User: What surface does this 68-residue minibinder cover on its target, the coenzyme Q-binding protein COQ10 START domain-containing protein from Gammaproteobacteria?

Target: MPTRIQRLAVVPYSPEQMFALVNDVEAYPEFLPHCRSARILETGEDEIKARIELAKGALHKSFTTRNRLDPPHRIRMQLIDGPFRRLQGGWQFSEQEGGTRIVLDLEFEFSNRLMAMAIGPVFNQVANSLVDAFVQRARKVHGGDDD

Starting binder: EERRLVEVRIGAVRRRIRLTPAEQEALIRFLVRRSRGGAVIILDIISDEDADDPEPDRSFERYLRRLR

Structure prediction before any mutation:
Amino acid sequence: MPTRIQRLAVVPYSPEQMFALVNDVEAYPEFLPHCRSARILETGEDEIKARIELAKGALHKSFTTRNRLDPPHRIRMQLIDGPFRRLQGGWQFSEQEGGTRIVLDLEFEFSNRLMAMAIGPVFNQVANSLVDAFVQRARKVHGGDDD
Amino acid sequence: EERRLVEVRIGAVRRRIRLTPAEQEALIRFLVRRSRGGAVIILDIISDEDADDPEPDRSFERYLRRLR
Repeated sequence: MPTRIQRLAVVPYSPEQMFALVNDVEAYPEFLPHCRSARILETGEDEIKARIELAKGALHKSFTTRNRLDPPHRIRMQLIDGPFRRLQGGWQFSEQEGGTRIVLDLEFEFSNRLMAMAIGPVFNQVANSLVDAFVQRARKVHGGDDD
Repeated sequence: EERRLVEVRIGAVRRRIRLTPAEQEALIRFLVRRSRGGAVIILDIISDEDADDPEPDRSFERYLRRLR
């Protein structure tokens, strides 16, 4: 059965700020749990191809997505390659009184039961923590500057 | 019209409450105004399959009534 994660947040940063943080894929290992590496493989005018590697102990798995960009409001992600039957979703950033309304909507299903048992817990942990992690990152990057 | 179980987080406060989409939007606007735009508000839509049989948090309802 596919898993779906739906999160909504309101944060006191601009859509441009939050879009830039989420689109800065190569920074992901600095703050996302279990993210060993993240590389942009290709860059187009309105899309990027990114490879993410998750690791915990001896377990290592990677996947590649095509992210279609509509700055500063939307990132749509589709699976190119990885241990999934499907992986799709996206981020939306819209102006909200008090800052930005962020919506994450992610849907995925692993290739088979063995893969779900092997990497499922790690991937679910990362996926469920995405909004919190980006909010914390935004506070670190944009908070603390005075004046 | 349909109520969904939503976990609302703001600062150190974490509460689960059943909300329609309209009530969710009203709560967001209320919390943004009360915080003067400085707060981080996070809402998780909780799948009934993945949640224990959750009970509404009555202390949060009392908190909301005081704010009227």

Model: It covers an exposed strand edge and the neighbouring helix. The binder's third strand pairs with the target's backbone at Leu8 and Val10, beside the target helix carrying Val131, Asp132 and Val135. Every structure and outcome discussed here is computed, not measured.

User: Should the binder's Ile42→Phe mutant be considered a downgrade from the start?

Model: No, a predicted upgrade. On the third strand, Ile42 only grazes the target's Leu8, Ala9 and Asp132, whereas Phe42 rests against Ala9, Val131, Asp132 and Val135. The larger ring probably fills a mostly nonpolar space between strand and helix. This mutant becomes the parent sequence.

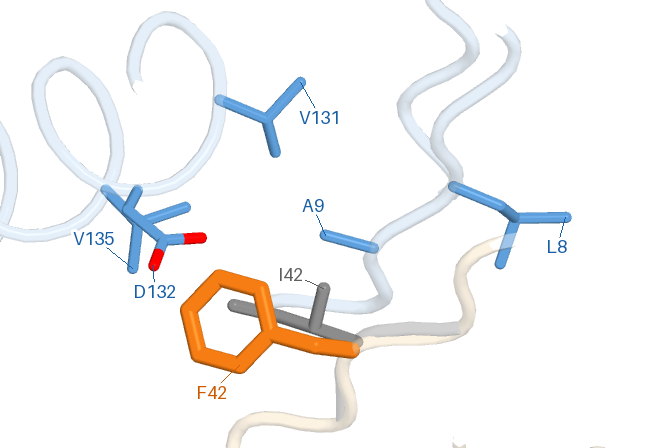
Ile42→Phe, with the old side chain gray, the new one orange, and target residues Leu8, Ala9, Val131, Asp132 and Val135 blue. The close-ups each come from a single predicted structure, whose polar contacts are dashed; only those that persist from model to model count as bonds in the text.

User: Quick check on Glu25→Arg: gain, loss, or wash?

Model: A large predicted loss. Glu25, in the binder's first helix, forms a salt bridge with the target's Arg101, and the mutant cannot be placed reliably on the target. Reversing the charge likely turns attraction into repulsion, so Glu25 stays.

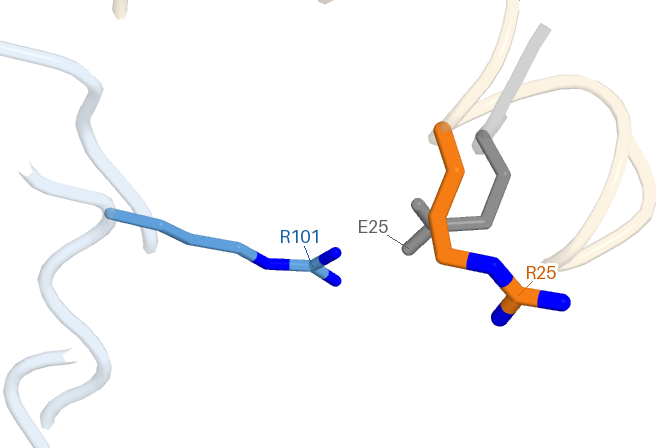
Glu25→Arg beside the target's Arg101.

User: Is the Arg9→Pro mutant going to bind worse?

Model: Yes, it is predicted to. Arg9, on the binder's first strand, pairs with the target's Asp132, though it also lies near the target's positive Arg7. Proline makes no lasting contact, and its missing backbone NH may unsettle the strand. A new salt bridge from binder Arg33 to target Glu97 apparently does not compensate.

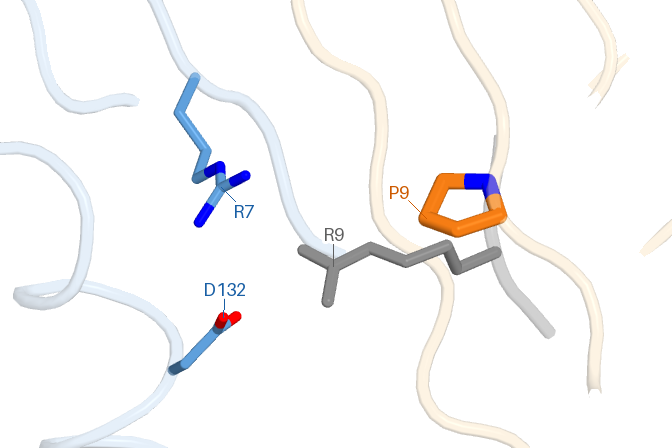
Arg9→Pro with the target's Arg7 and Asp132.

User: Does Ile41→Met count as a downgrade from the parent sequence?

Model: Yes, a modelled downgrade. Both third-strand residues touch the target's Val10 and share a backbone hydrogen bond with it, and the mutant adds a contact there from binder Val32. The contacts do not explain the drop, though isoleucine's branched side chain may favor the strand shape.

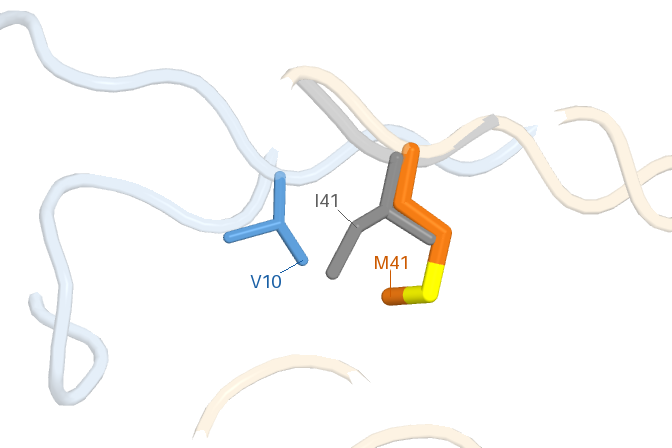
Ile41→Met beside the target's Val10.

User: Val40→Pro: gain, loss, or wash?

Model: A computed gain. Either residue, in the loop before the third strand, leans on the target's Val135, and binder Arg33 picks up a salt bridge to target Glu97. Proline restricts the backbone and may hold the loop in a shape suited to strand pairing. Pro40 joins Phe42 in the parent sequence.

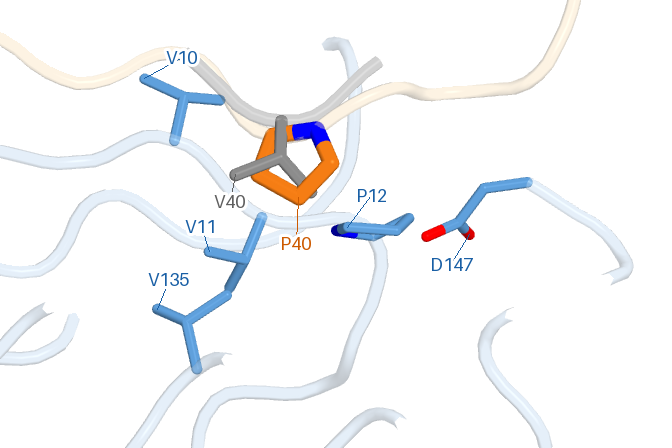
Val40→Pro with the target's Val10, Val11, Pro12, Val135 and Asp147.

User: Will Gly38→His bind the target worse?

Model: No, predicted binding is about equal. Gly38, in a binder loop, skims the target's Pro12, while histidine reaches Asp147. That is the target's last residue and may be too mobile to offer much support. The parent sequence keeps glycine.

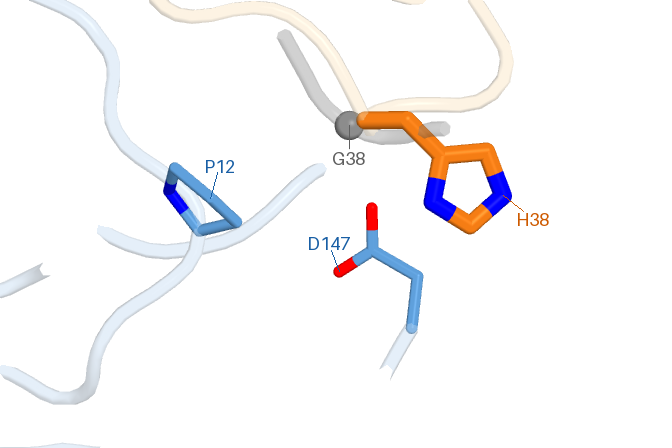
Gly38→His with the target's Pro12 and Asp147.

User: Should we consider Leu43→Gln a downgrade?

Model: Yes, a large one in the predictions. Like leucine, glutamine at this third-strand position lies against the target's Leu8 and keeps the backbone hydrogen bond to it. The likely difference is chemical: a polar amide pressed against a hydrocarbon side chain gives up water without gaining a partner. Leucine stays.

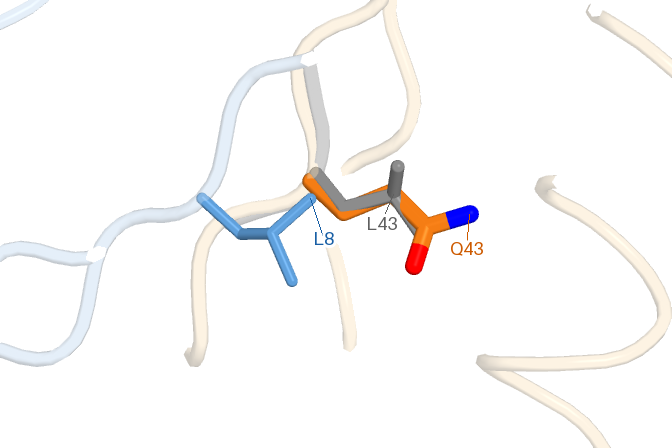
Leu43→Gln beside the target's Leu8.

User: Is Gly38→Asn a gain, a loss, or a wash?

Model: A predicted wash. Asparagine only brushes the target's Pro12, as glycine does, so its amide seems to add nothing. It is not carried forward.

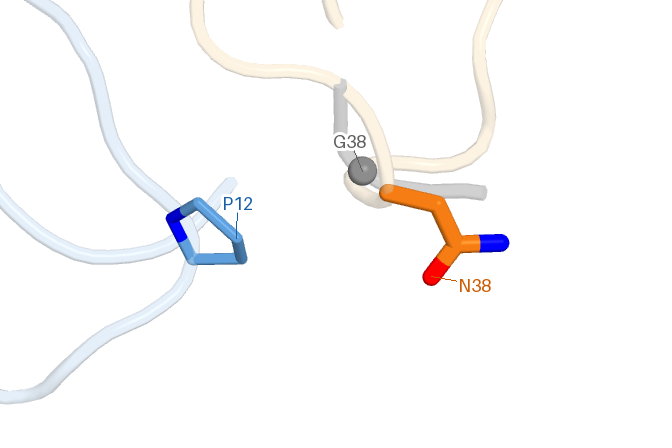
Gly38→Asn near the target's Pro12.

User: Is Pro40→Ile going to weaken binding?

Model: Yes, binding is expected to weaken. Proline touches the target's Val135, and isoleucine adds Val11, Pro12 and Arg139, but binder Ile45 loses its backbone hydrogen bond to target Gln6. The extra contacts may come at the cost of alignment at the strand's far end. Proline stays.

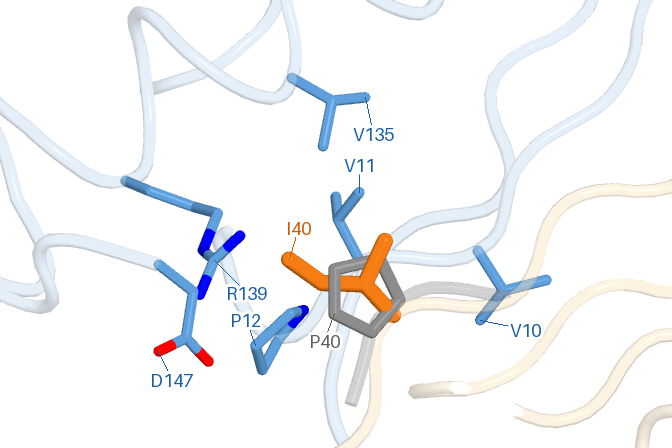
Pro40→Ile with the target's Val10, Val11, Pro12, Val135, Arg139 and Asp147.

User: Would Phe42→Ile be a step down from the parent sequence?

Model: Yes, a steep predicted drop. The reversion removes the ring that sits against the target's Ala9, Val131, Asp132 and Val135, and no dependable bound arrangement emerges. This supports Phe42 as an anchor, and it is retained.

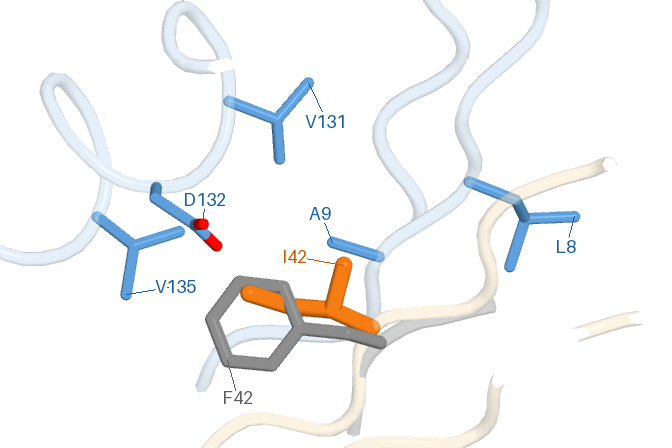
Phe42→Ile with the target's Leu8, Ala9, Val131, Asp132 and Val135.

User: Quick check on Arg9→Lys: gain, loss, or wash?

Model: A large computed loss. Both residues form a salt bridge with the target's Asp132, so the contacts leave this unexplained. Arginine's broad, flat charged group may offer hydrogen-bonding geometry that neither lysine nor proline supplies. Arg9 stays.

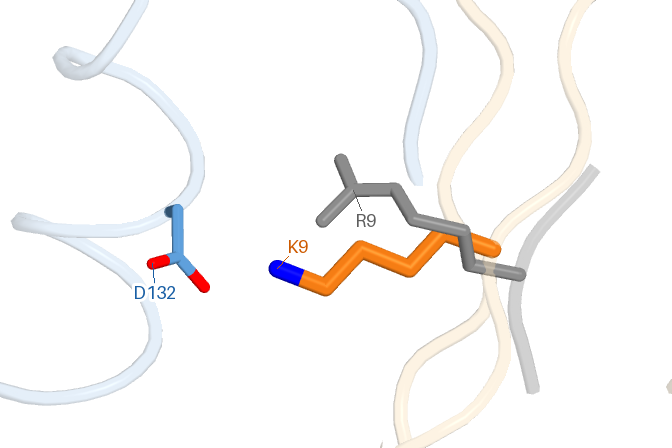
Arg9→Lys beside the target's Asp132.

User: Will a mutant combining Ile28→Met, Pro40→Val and Phe42→Arg bind worse?

Model: Yes, far worse by prediction. In the parent sequence, Ile28 of the first helix meets the target's Leu8, Pro40 meets its Val135, and Phe42 sits between its strand and helix. The mutant has no trustworthy placement and is dropped. A charge in the ring's largely nonpolar site is a plausible cause, but the three effects cannot be separated.

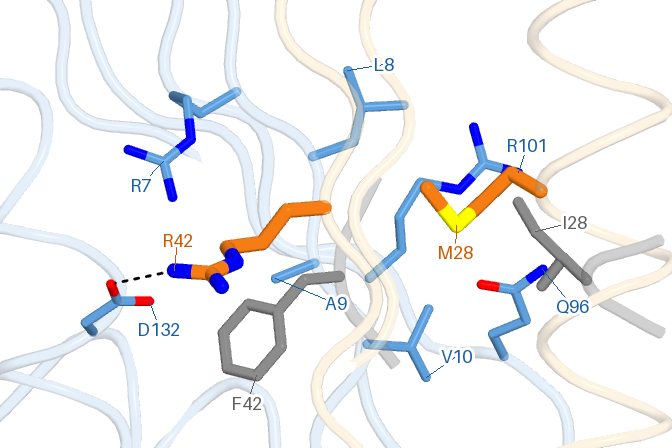
Phe42→Arg and Ile28→Met with the target's Arg7, Leu8, Ala9, Val10, Gln96, Arg101 and Asp132.

User: Do Val32→Ile, Phe42→Ile and Asp52→Pro together amount to a downgrade?

Model: Yes, a severe modelled downgrade. Val32, in the binder's first helix, normally touches the target's Glu97, while loop residue Asp52 has no consistent partner. The mutant's position on the target is uncertain. Phe42→Ile alone already causes that, so little can be learned about the other two mutations. None is kept.

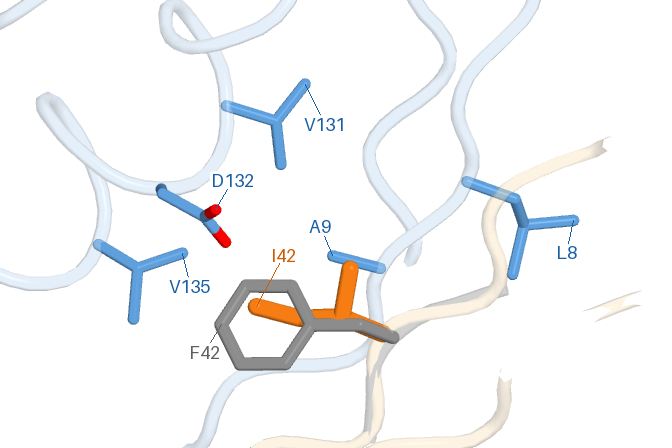
Phe42→Ile among the target's Leu8, Ala9, Val131, Asp132 and Val135.

User: And Ile45→Phe: gain, loss, or wash?

Model: A predicted gain. Both third-strand residues lie against the target's Gln6 and hydrogen-bond to its backbone, and in the mutant binder Arg4 also bonds to Gln6. The flat ring may cover the glutamine better or help orient it toward Arg4. Phe45 enters the parent sequence.

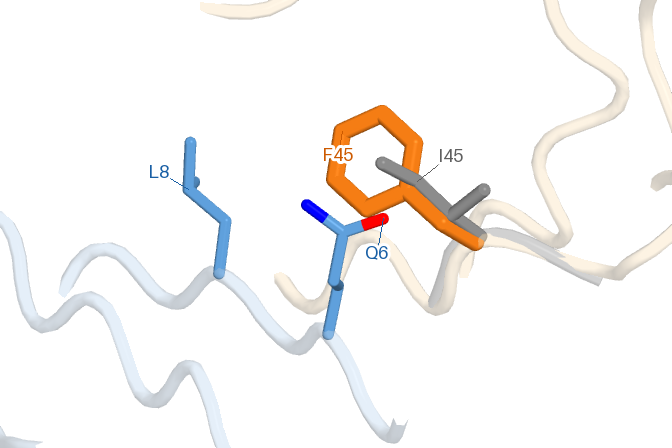
Ile45→Phe with the target's Gln6 and Leu8.

User: Is the mutant with Gln24→Ile, Gly38→Arg and Leu43→Phe going to bind worse?

Model: No, it is predicted to bind better. Position 24, in the binder's first helix, has no stable target contact either way, and Arg38 just grazes the target's Pro12, like glycine. Phe43 keeps the backbone hydrogen bond to target Leu8 and adds side-chain contact that Leu43 lacks in the current parent sequence. Binder Ile28 also gains contact with target Val10, and binder Pro40 with target Pro12.

The ring may improve nonpolar packing, but no mutant isolates its contribution. All three mutations are carried forward.

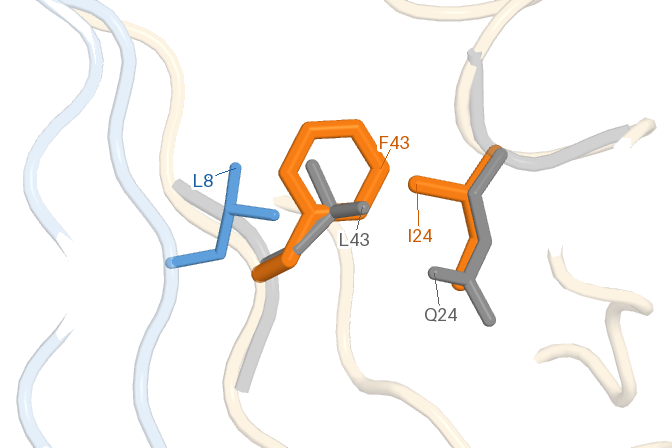
Leu43→Phe and Gln24→Ile with the target's Leu8.

User: Should Asp44→Glu be considered a downgrade?

Model: Yes, a computed downgrade. Either acid on the third strand rests against the target's Arg7 and forms a salt bridge with it. The contacts show no cause, although the longer glutamate may lose more freedom in making the same pair. Asp44 stays.

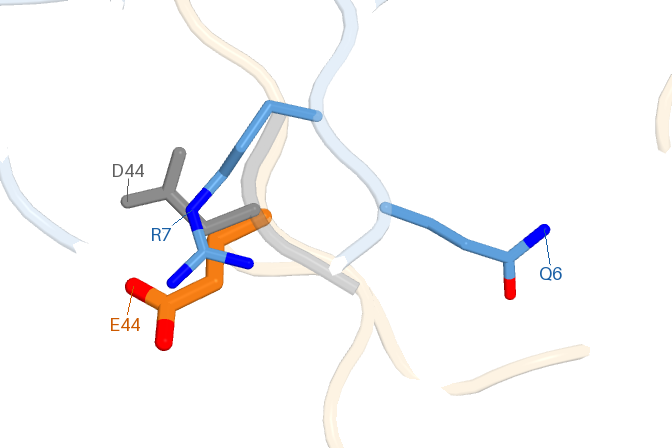
Asp44→Glu with the target's Gln6 and Arg7.

User: Which design comes out best overall?

Model: The one carrying Gln24→Ile, Gly38→Arg, Val40→Pro, Ile42→Phe, Leu43→Phe and Ile45→Phe. It is predicted to be far better than the start, with a confidently modelled interface.

Its sequence: EERRLVEVRIGAVRRRIRLTPAEIEALIRFLVRRSRGRAPIFFDFISDEDADDPEPDRSFERYLRRLR

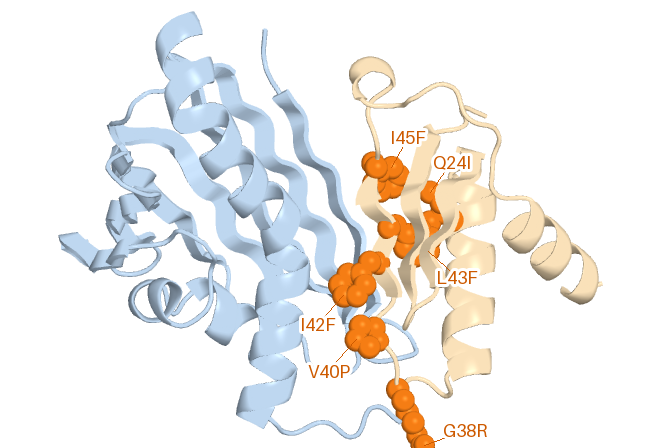
The whole final complex, with the target pale blue, the binder pale orange, and side chains that differ from the start as orange spheres.

User: What does this target want from a binder?

Model: The predictions favor a strand whose positions 41, 43 and 45 pair with the backbone of the target's Val10, Leu8 and Gln6. On the binder, they prefer proline at 40, isoleucine at 41, a nonpolar side chain at 43 and phenylalanine at 45, with Phe42 reaching between the target's strand and helix.

Around that core, they favor complementary charges: binder Arg9, Glu25 and Asp44 facing target Asp132, Arg101 and Arg7, respectively. Binder position 38 appears tolerant.

They argue against removing the ring at 42, putting a polar amide at 43 or reversing the charge at 25. Even lysine at 9 and glutamate at 44 fare worse, so side-chain shape appears to matter along with charge.